# Fitting an antibody Fv to an acidic and hydrophobic surface

The site on Caur_2542, a UPF0173 metal-dependent hydrolase from Chloroflexus aurantiacus, posed a mixed chemical problem. Its aromatic and proline-bearing loops offered nonpolar packing, but beside them lay carboxylates, which are costly to bury without a partner.

Target sequence: MATLGRNVTITLIGHGTFHLTTPEGRNILIDAWVDGNPVCPEPWKARVRENLAAIFVTHGHFDHIADLVDLARETGATVVCQYDMVPYLEGEGIPAAQLVGFNKGGTVTVADVRATMTTAHHSSTIYENGQIINLGTAAGYVLRFSNGFTVYHTGDTCVTMDMQIIGELYRPDLVILPIGDHFTMDPRQAAYALKLIGAKYAIPEHYGTFPILTGTPEALIEHCREFGVTTEVIALKPGESVS

Starting Fv: VH: EVQLVQSGAEVKKPGESLRISCKGSGYSFTSYYMHWVRQAPGQGLEWMGGINPSGGSTGYNQKFQGRVTISADKSISTAYLQWSSLKASDTAMYYCARLGYDYRGPFYFDYWGQGTLVTVSS VL: AIQLTQSPSSLSASVGDRVTITCSATQSVKWMHWYLQKPGQSPQLLIYLASNRASGVPDRFSGSGSGTDFTLKISRVEAEDVGVYYCMQALRYPYTFGQGTKVEIK

Here is the predicted structure of the unmutated complex.
Amino acid sequence: MATLGRNVTITLIGHGTFHLTTPEGRNILIDAWVDGNPVCPEPWKARVRENLAAIFVTHGHFDHIADLVDLARETGATVVCQYDMVPYLEGEGIPAAQLVGFNKGGTVTVADVRATMTTAHHSSTIYENGQIINLGTAAGYVLRFSNGFTVYHTGDTCVTMDMQIIGELYRPDLVILPIGDHFTMDPRQAAYALKLIGAKYAIPEHYGTFPILTGTPEALIEHCREFGVTTEVIALKPGESVS
Amino acid sequence: EVQLVQSGAEVKKPGESLRISCKGSGYSFTSYYMHWVRQAPGQGLEWMGGINPSGGSTGYNQKFQGRVTISADKSISTAYLQWSSLKASDTAMYYCARLGYDYRGPFYFDYWGQGTLVTVSS
Amino acid sequence: AIQLTQSPSSLSASVGDRVTITCSATQSVKWMHWYLQKPGQSPQLLIYLASNRASGVPDRFSGSGSGTDFTLKISRVEAEDVGVYYCMQALRYPYTFGQGTKVEIK
């Protein structure tokens, strides 16, 4: 297992939900599928709630936000999301004072994290009471911590040339990206994404949770060799951390 | 056509072991979770747990954690529910159910097996 | 665990009656599913995601609701609708069912 050595701890909660402890000891969550997540370890259901400062939301599909409202209300965490999700989340009962909405290319500071919202090519809807509710466009995040460590979470997406621009502008140390196929990049596409981004480390996500998501970290590693990509793949099991 | 065919009724004594089966056909077995639901005599439905047959990962209702083992053999498209030591309170009908999923929302049981009656008595 | 409480626990209806069954959750679930267990049979999916009829389910069955309160309606009940109706949530482990509503036809 790689060692980041930068006072950032990254834990896969399950599927696409990640818990991070920042260099200043602040806890943040990226997406919020916890209590109903079939792969989330039982101890982490309680632990994600402990001293939670912020929740960054990539998009509105149920497998990313199913527990968002409950977690936000229970913890008081700041919810950071695409601007057009704000009215929906407020209507669902998240206090306006907890909501920070912004859009692609913008940067906000929440806790000790500078977060820039990036493109992602994916739908963002929720099906509720017989209606498909549009929650804006999907997003990724570049998270810059106080010590300069930089994480790029792509969100759910296909491979896109925007990833090259993001890699050049922000020089992320670590990328979190989907490999599951069917709804997102497959492992070969994700290996090419890593080529475009050029990060030192990658953590694959969004695979195996639904059986139709057949991509694997082993396939990602093999395609990285195919493309001459030197990014180190850190395949976390749910509940595992790297720091 | 999707079919879930379960093994036949069982009559057992307390302390005995038992494994019942559920064979899926008419679909890609490894593309769907398989779950178990129990129904005690005259009672409602109670979720027990499930398995992703592709990788073998399981999730259990805490009530049944340590009481049963859910497994699968993907080479023969079959899921199993197993007790190492039955109790009289395990007398129930046991259903397998396929966990459907849809881009619109969370999980639901779209197909059910015919049930396996397990009777545990002296 | 999210508890689901159905009302009524049982009812007796005549053919052609309108039947309404409710399901209340102890927490918001957004999506509720309904199953029918006919006498001597396995449960079968009736309504999924609160309002979608499963394949082959007649249009006299409808579902509605959101949050904590959900409703199943049978607009004109038929003799074949006898059985026990269950609501179910699969938003959070443990997945839970309502206690059931027994429908008898006179």

All structures and binding effects described here were computed, and none was measured. Numbering is sequential along each chain; binder residues carry VH or VL, and unprefixed residues belong to the target. A script made each candidate by mutating the template, the best design up to that point.

## VH tyrosine 103 to phenylalanine, VH proline 106 to leucine, VL alanine 50 to glycine

In CDR-H3, VH Pro106 rested on the target's Phe62, while VH Tyr103, like VL Ala50 in CDR-L2, had no consistent partner. The candidate was level with the template by the score and was not kept. VH Leu106 still met Phe62 and VH Phe103 reached Phe183, but VL Lys30 left Ile126, perhaps an even trade.

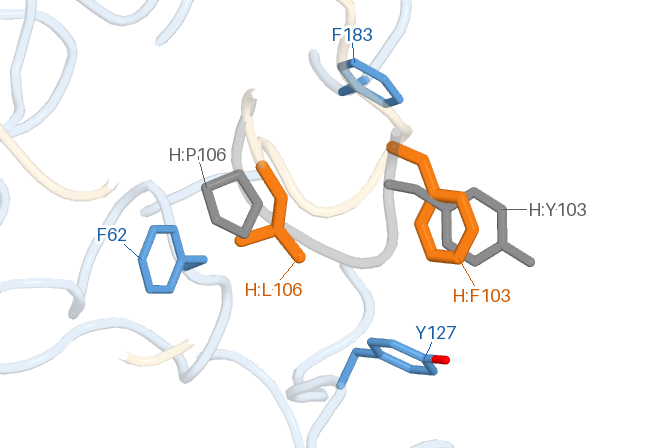
VH proline 106 to leucine and tyrosine 103 to phenylalanine, with old side chains gray, new ones orange, and target Phe62, Tyr127 and Phe183 blue. Only one of the repeated predictions is pictured each time, with dashes for its possible hydrogen bonds; a bond that most other predictions lack is treated as absent in the text.

## VH threonine 30 to tyrosine, VH asparagine 52 to threonine, VL asparagine 52 to phenylalanine

VH Thr30 grazed Pro211. VH Asn52 lay against that proline and hydrogen-bonded to the Gly208 backbone, while VL Asn52 bonded to Tyr127. This candidate was expected to be a far weaker binder. It could not be placed reliably, so blaming the two altered hydrogen-bonding residues remained a guess.

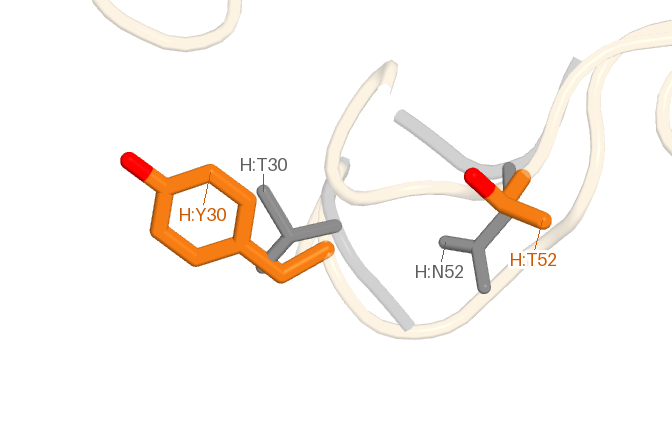
VH asparagine 52 to threonine and threonine 30 to tyrosine, with the old binder superimposed on the new pose.

## VH tyrosine 103 to phenylalanine, VL alanine 50 to glycine, VL alanine 90 to phenylalanine

None of these loop residues had engaged the target steadily. The score hardly moved, and the template stayed. VH Phe103 met Phe183 and Phe210 and made a main-chain hydrogen bond with Phe62, while both new VL residues remained unengaged. Losses at Ile126 and Asn129 may have offset the gains.

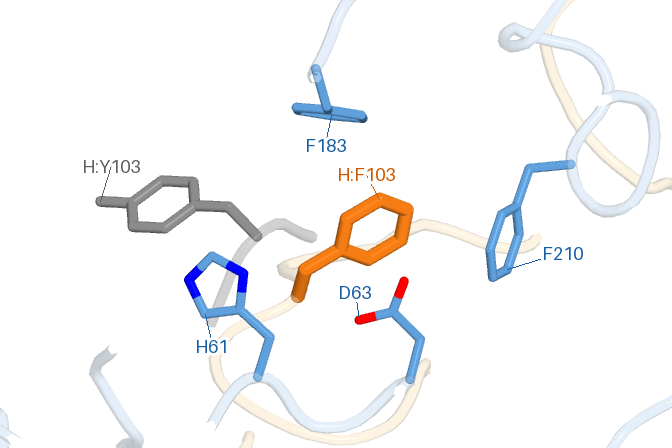
VH tyrosine 103 to phenylalanine beside target His61, Asp63, Phe183 and Phe210.

## VH serine 31 to leucine, VH proline 106 to valine, VL arginine 92 to histidine

VH Ser31 brushed Pro211 and Ile212, VH Pro106 touched Phe62, and VL Arg92 in CDR-L3 formed salt bridges with Asp35, Asp67 and Asp70. By the score the candidate was far inferior, and no dependable pose emerged. A shorter, mostly neutral histidine probably could not sustain those bridges, although the other mutations may have contributed.

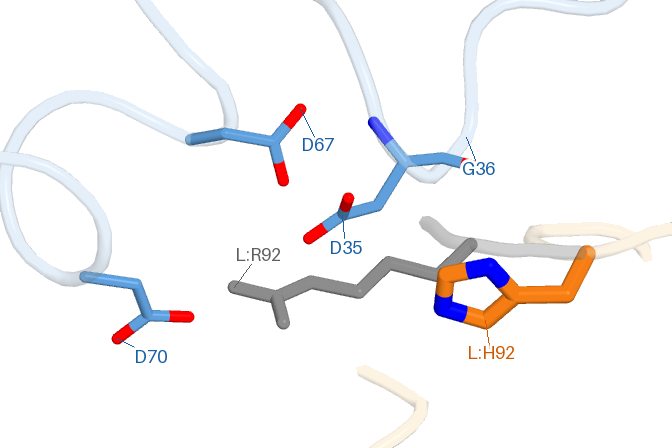
VL arginine 92 to histidine with target Asp35, Gly36, Asp67 and Asp70.

## VH tyrosine 103 to phenylalanine, VL alanine 50 to glycine, VL leucine 91 to tryptophan

Of these, only VL Leu91 in CDR-L3 reached the target, skimming Gly36 and Ala66. The candidate was expected to be a stronger binder and became the template. VL Trp91 covered Gly36, Ala66 and Asp67, VH Phe103 met Tyr127, and VL Lys30 traded several partners for Ala66. The other two mutations had twice appeared without benefit, making the broad indole the likeliest cause.

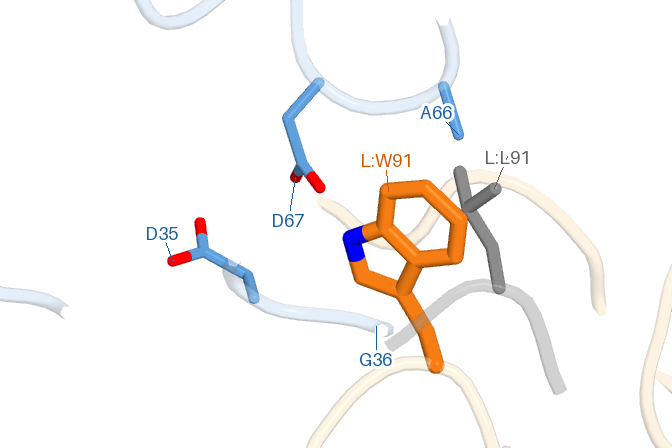
VL leucine 91 to tryptophan beside target Asp35, Gly36, Ala66 and Asp67.

## VH proline 106 to tryptophan, VL tryptophan 91 to phenylalanine

VH Pro106 sat against Phe62, and VL Trp91 spanned Gly36, Ala66 and Asp67. This pair proved far inferior by the score. VL Phe91 retained only Ala66, and VH Trp106 met Phe210 instead of Phe62. Reduced coverage, loss of the loop-stiffening proline, or both could have been responsible.

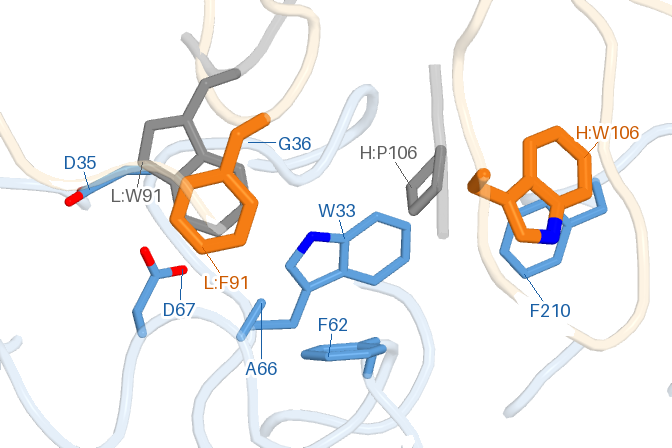
VL tryptophan 91 to phenylalanine and VH proline 106 to tryptophan, with target residues including Phe62, Ala66 and Phe210.

## VH serine 31 to aspartate, VH glycine 59 to tyrosine, VL serine 28 to lysine

VH Ser31 in CDR-H1 touched Ile212; the other two had no regular contact. Predicted binding was essentially unchanged, so the template stood. VH Asp31 kept Ile212, VH Tyr59 reached Pro38 and Val39, and VL Lys28 only grazed Asp70 and Glu92. VL Trp91 lost Gly36, possibly cancelling any benefit.

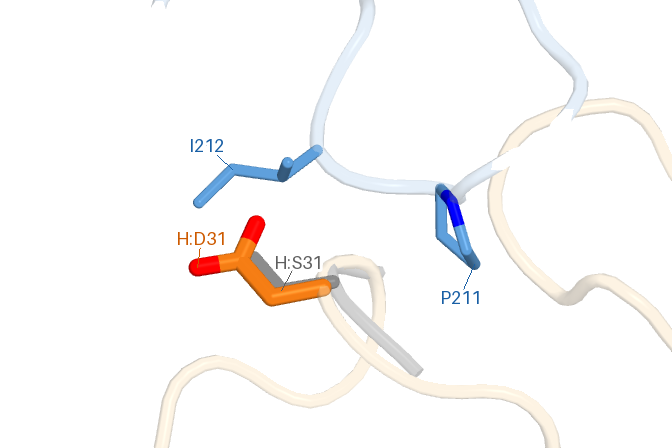
VH serine 31 to aspartate near target Pro211 and Ile212.

## VL serine 28 to lysine, VL serine 55 to threonine

Neither serine, in CDR-L1 and CDR-L2 respectively, had a steady partner. Superior by the score, this candidate became the template. VL Lys28 now formed a salt bridge with Asp70, while VL Thr55 stayed unengaged. The new charge pair plausibly outweighed a lost hydrogen bond to Tyr127 and a lost bridge to Asp35.

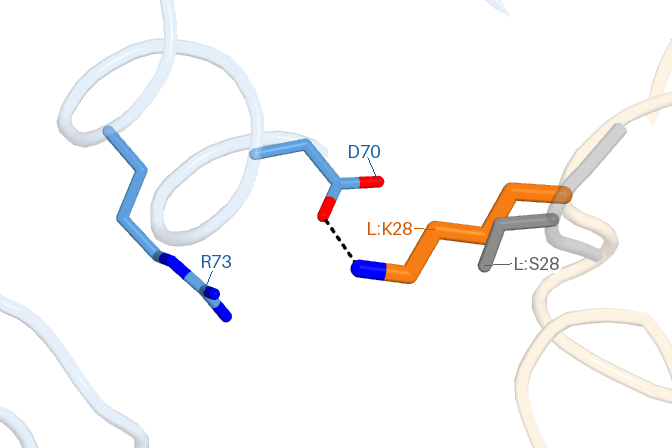
VL serine 28 to lysine with target Asp70 and Arg73.

## VH serine 31 to aspartate, VH arginine 98 to lysine, VL lysine 30 to arginine

VH Ser31 contacted Ile212, VL Lys30 lightly touched Ala66, and VH Arg98, at the base of CDR-H3, had no lasting target contact. The result was expected to be a weaker binder. VL Arg30 paired with Glu128, but CDR-H3 lost packing against Tyr127 and Trp33, suggesting that even charge-conserving mutations could disturb that loop.

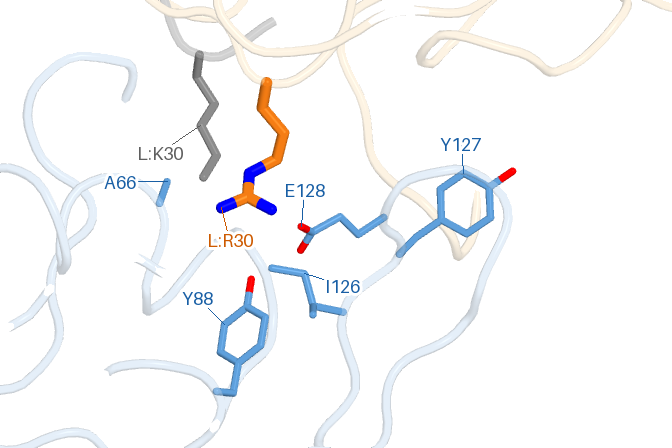
VL lysine 30 to arginine among target Ala66, Tyr88, Ile126, Tyr127 and Glu128.

## VH serine 31 to aspartate, VH glycine 50 to tyrosine

VH Ser31 leaned on Ile212, whereas VH Gly50 in CDR-H2 was unengaged. The score rated this candidate inferior. VH Tyr50 hydrogen-bonded to the Pro38 backbone, but the pose shifted, and VH Tyr33 lost both Pro211 and its bond to Thr209. The added ring probably displaced the neighbouring loops.

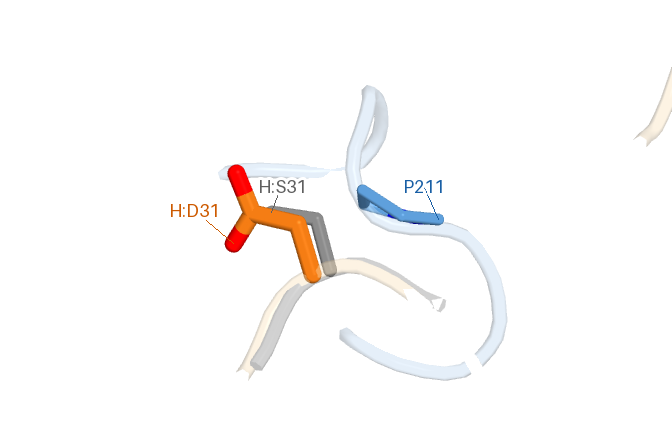
VH serine 31 to aspartate near target Pro211, with the old binder superimposed on the new pose.

## VH glycine 105 to valine, VL tyrosine 93 to methionine

VH Gly105 skimmed Phe62, and VL Tyr93 lay against Pro38. A weaker binder was predicted. VL Met93 kept Pro38, but VH Val105 found no partner, the Fv shifted, and contacts with Ile212, Phe210 and Tyr127 gave way to others. A branched residue may have suited the CDR-H3 backbone less well than glycine.

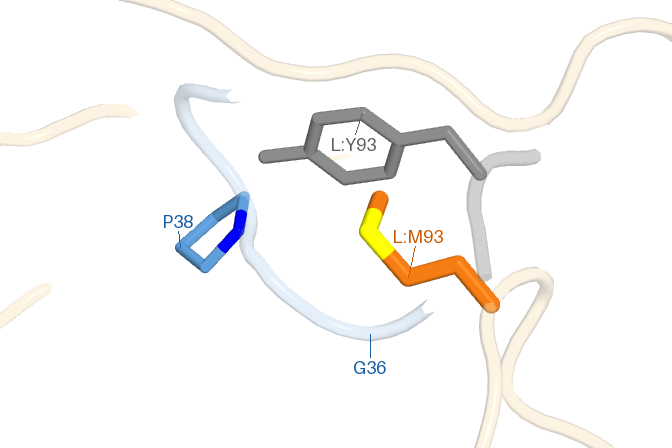
VL tyrosine 93 to methionine beside target Gly36 and Pro38.

## VH serine 31 to aspartate, VH glycine 59 to tyrosine

VH Ser31 still touched Ile212, and VH Gly59 in CDR-H2 lacked a partner. The candidate was slightly superior by the score and was carried forward. VH Asp31 held Ile212 and VH Tyr59 just reached Val39, too little change to explain the small gain.

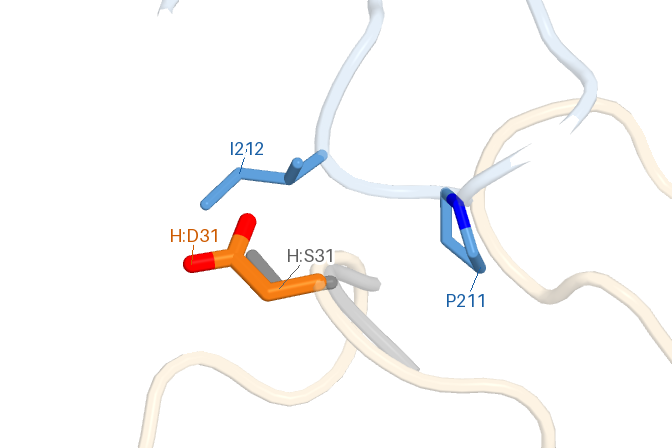
VH serine 31 to aspartate alongside target Pro211 and Ile212.

## VH aspartate 31 to lysine

VH Asp31 rested against Ile212. Reversing its charge left expected binding about the same, and the aspartate stayed. Lysine made the same contact, suggesting that the sign of the charge mattered little here.

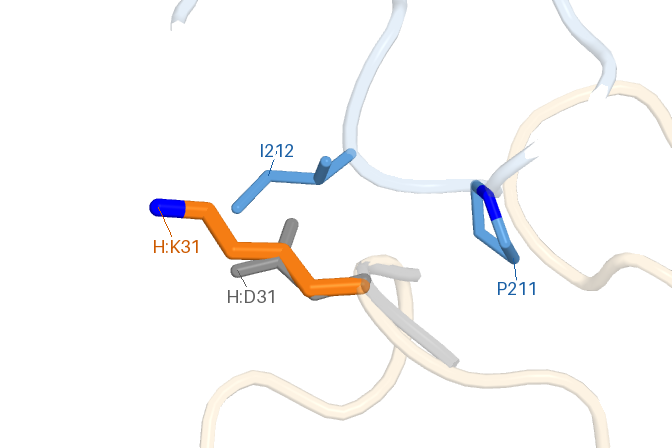
VH aspartate 31 to lysine near target Pro211 and Ile212.

## VH serine 57 to glutamate, VH tyrosine 59 to lysine, VL leucine 49 to tyrosine

VH Tyr59 brushed Val39; the others had no stable contact in this template. The candidate came out inferior by the score. VL Tyr49 met Tyr127, which VH Phe103 left as the pose moved. VH Glu57 stayed unengaged and VH Lys59 approached Lys45. Charge repulsion or competition for Tyr127 could have contributed.

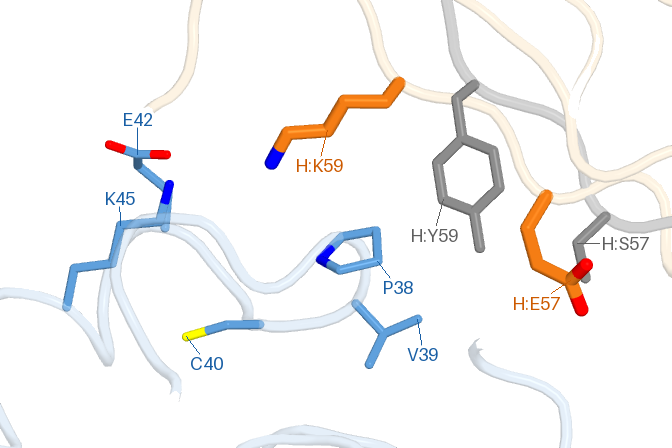
VH tyrosine 59 to lysine and serine 57 to glutamate, with target residues including Val39, Glu42 and Lys45.

## VH glutamine 65 to lysine

This framework glutamine had no steady target contact. The candidate scored much like the template and was set aside. The lysine found no partner either, presumably lying too far from the target's carboxylates.

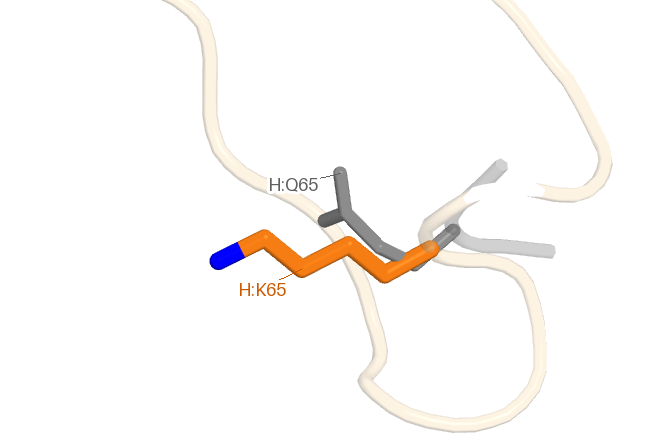
VH glutamine 65 to lysine, with no target residue close enough to show.

## VH serine 28 to threonine, VH serine 54 to tyrosine, VH tyrosine 59 to lysine

In CDR-H2, VH Ser54 touched Pro211 and VH Tyr59 grazed Val39; VH Ser28 in CDR-H1 was unengaged. Expected to be a stronger binder, this candidate became the template. VH Tyr54 lay against Thr214, while VH Thr28 and VH Lys59 made no steady contact. The aromatic packing seemed the likeliest reason, though it was never tested alone.

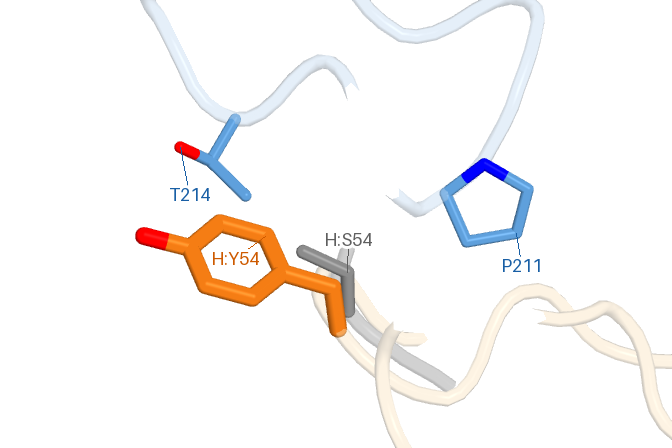
VH serine 54 to tyrosine beside target Pro211 and Thr214.

## VL arginine 92 to tyrosine

By now VL Arg92 paired with Glu42 but also lay near the positive Lys45. The candidate was neither superior nor inferior by the score, and arginine stayed. VL Tyr92 settled against Asp35, so giving up an attraction and a repulsion together may have balanced out.

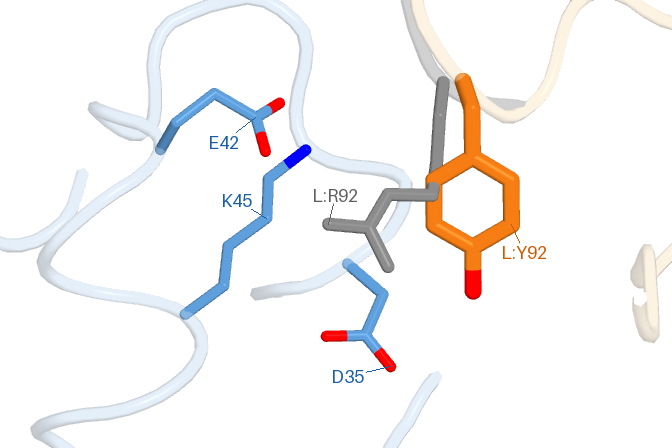
VL arginine 92 to tyrosine with target Asp35, Glu42 and Lys45.

## The final design and what the predictions favored

The best design was expected to be a far stronger binder than the start. It carried VH Thr28, Asp31, Tyr54, Lys59 and Phe103, together with VL Lys28, Gly50, Thr55 and Trp91.

Final Fv: VH: EVQLVQSGAEVKKPGESLRISCKGSGYTFTDYYMHWVRQAPGQGLEWMGGINPYGGSTKYNQKFQGRVTISADKSISTAYLQWSSLKASDTAMYYCARLGYDFRGPFYFDYWGQGTLVTVSS VL: AIQLTQSPSSLSASVGDRVTITCSATQKVKWMHWYLQKPGQSPQLLIYLGSNRATGVPDRFSGSGSGTDFTLKISRVEAEDVGVYYCMQAWRYPYTFGQGTKVEIK

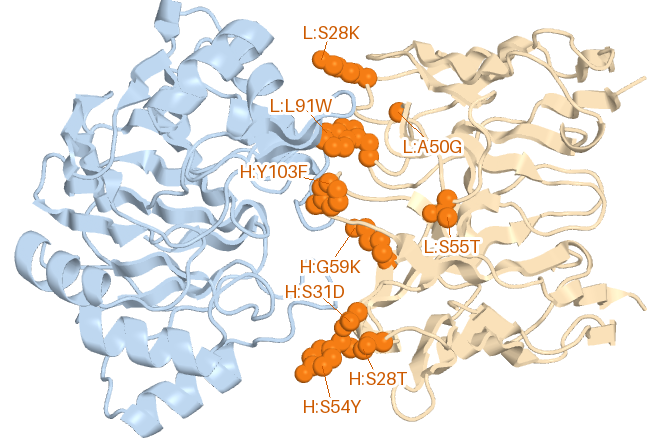
The final complex, with the target pale blue, the binder pale orange and mutated side chains as orange spheres.

On the acidic side, the predictions favored a broad tryptophan at VL 91 across Gly36, Ala66 and Asp67, and a lysine at VL 28 able to reach Asp70. Around Pro211 they favored VH Tyr33 bonded to the Thr209 backbone, VH Asn52 beside it, and an aromatic at VH 54 against Thr214. CDR-H3 supplied ring packing, with VH Tyr101 and VH Phe107 on Phe210, VH Phe103 on Tyr127, and VH Pro106 on Phe62. VH 31 accepted either charge, and VL 92 accepted tyrosine once its arginine had left the aspartates.

The predictions disfavored candidates that enlarged VH Gly50 or VH Gly105, shrank VL Trp91, or replaced the hydrogen-bonding asparagines or the aspartate-bound arginine, although each of these came with other mutations. New contacts were not rewarded when they came with a shift of the whole Fv.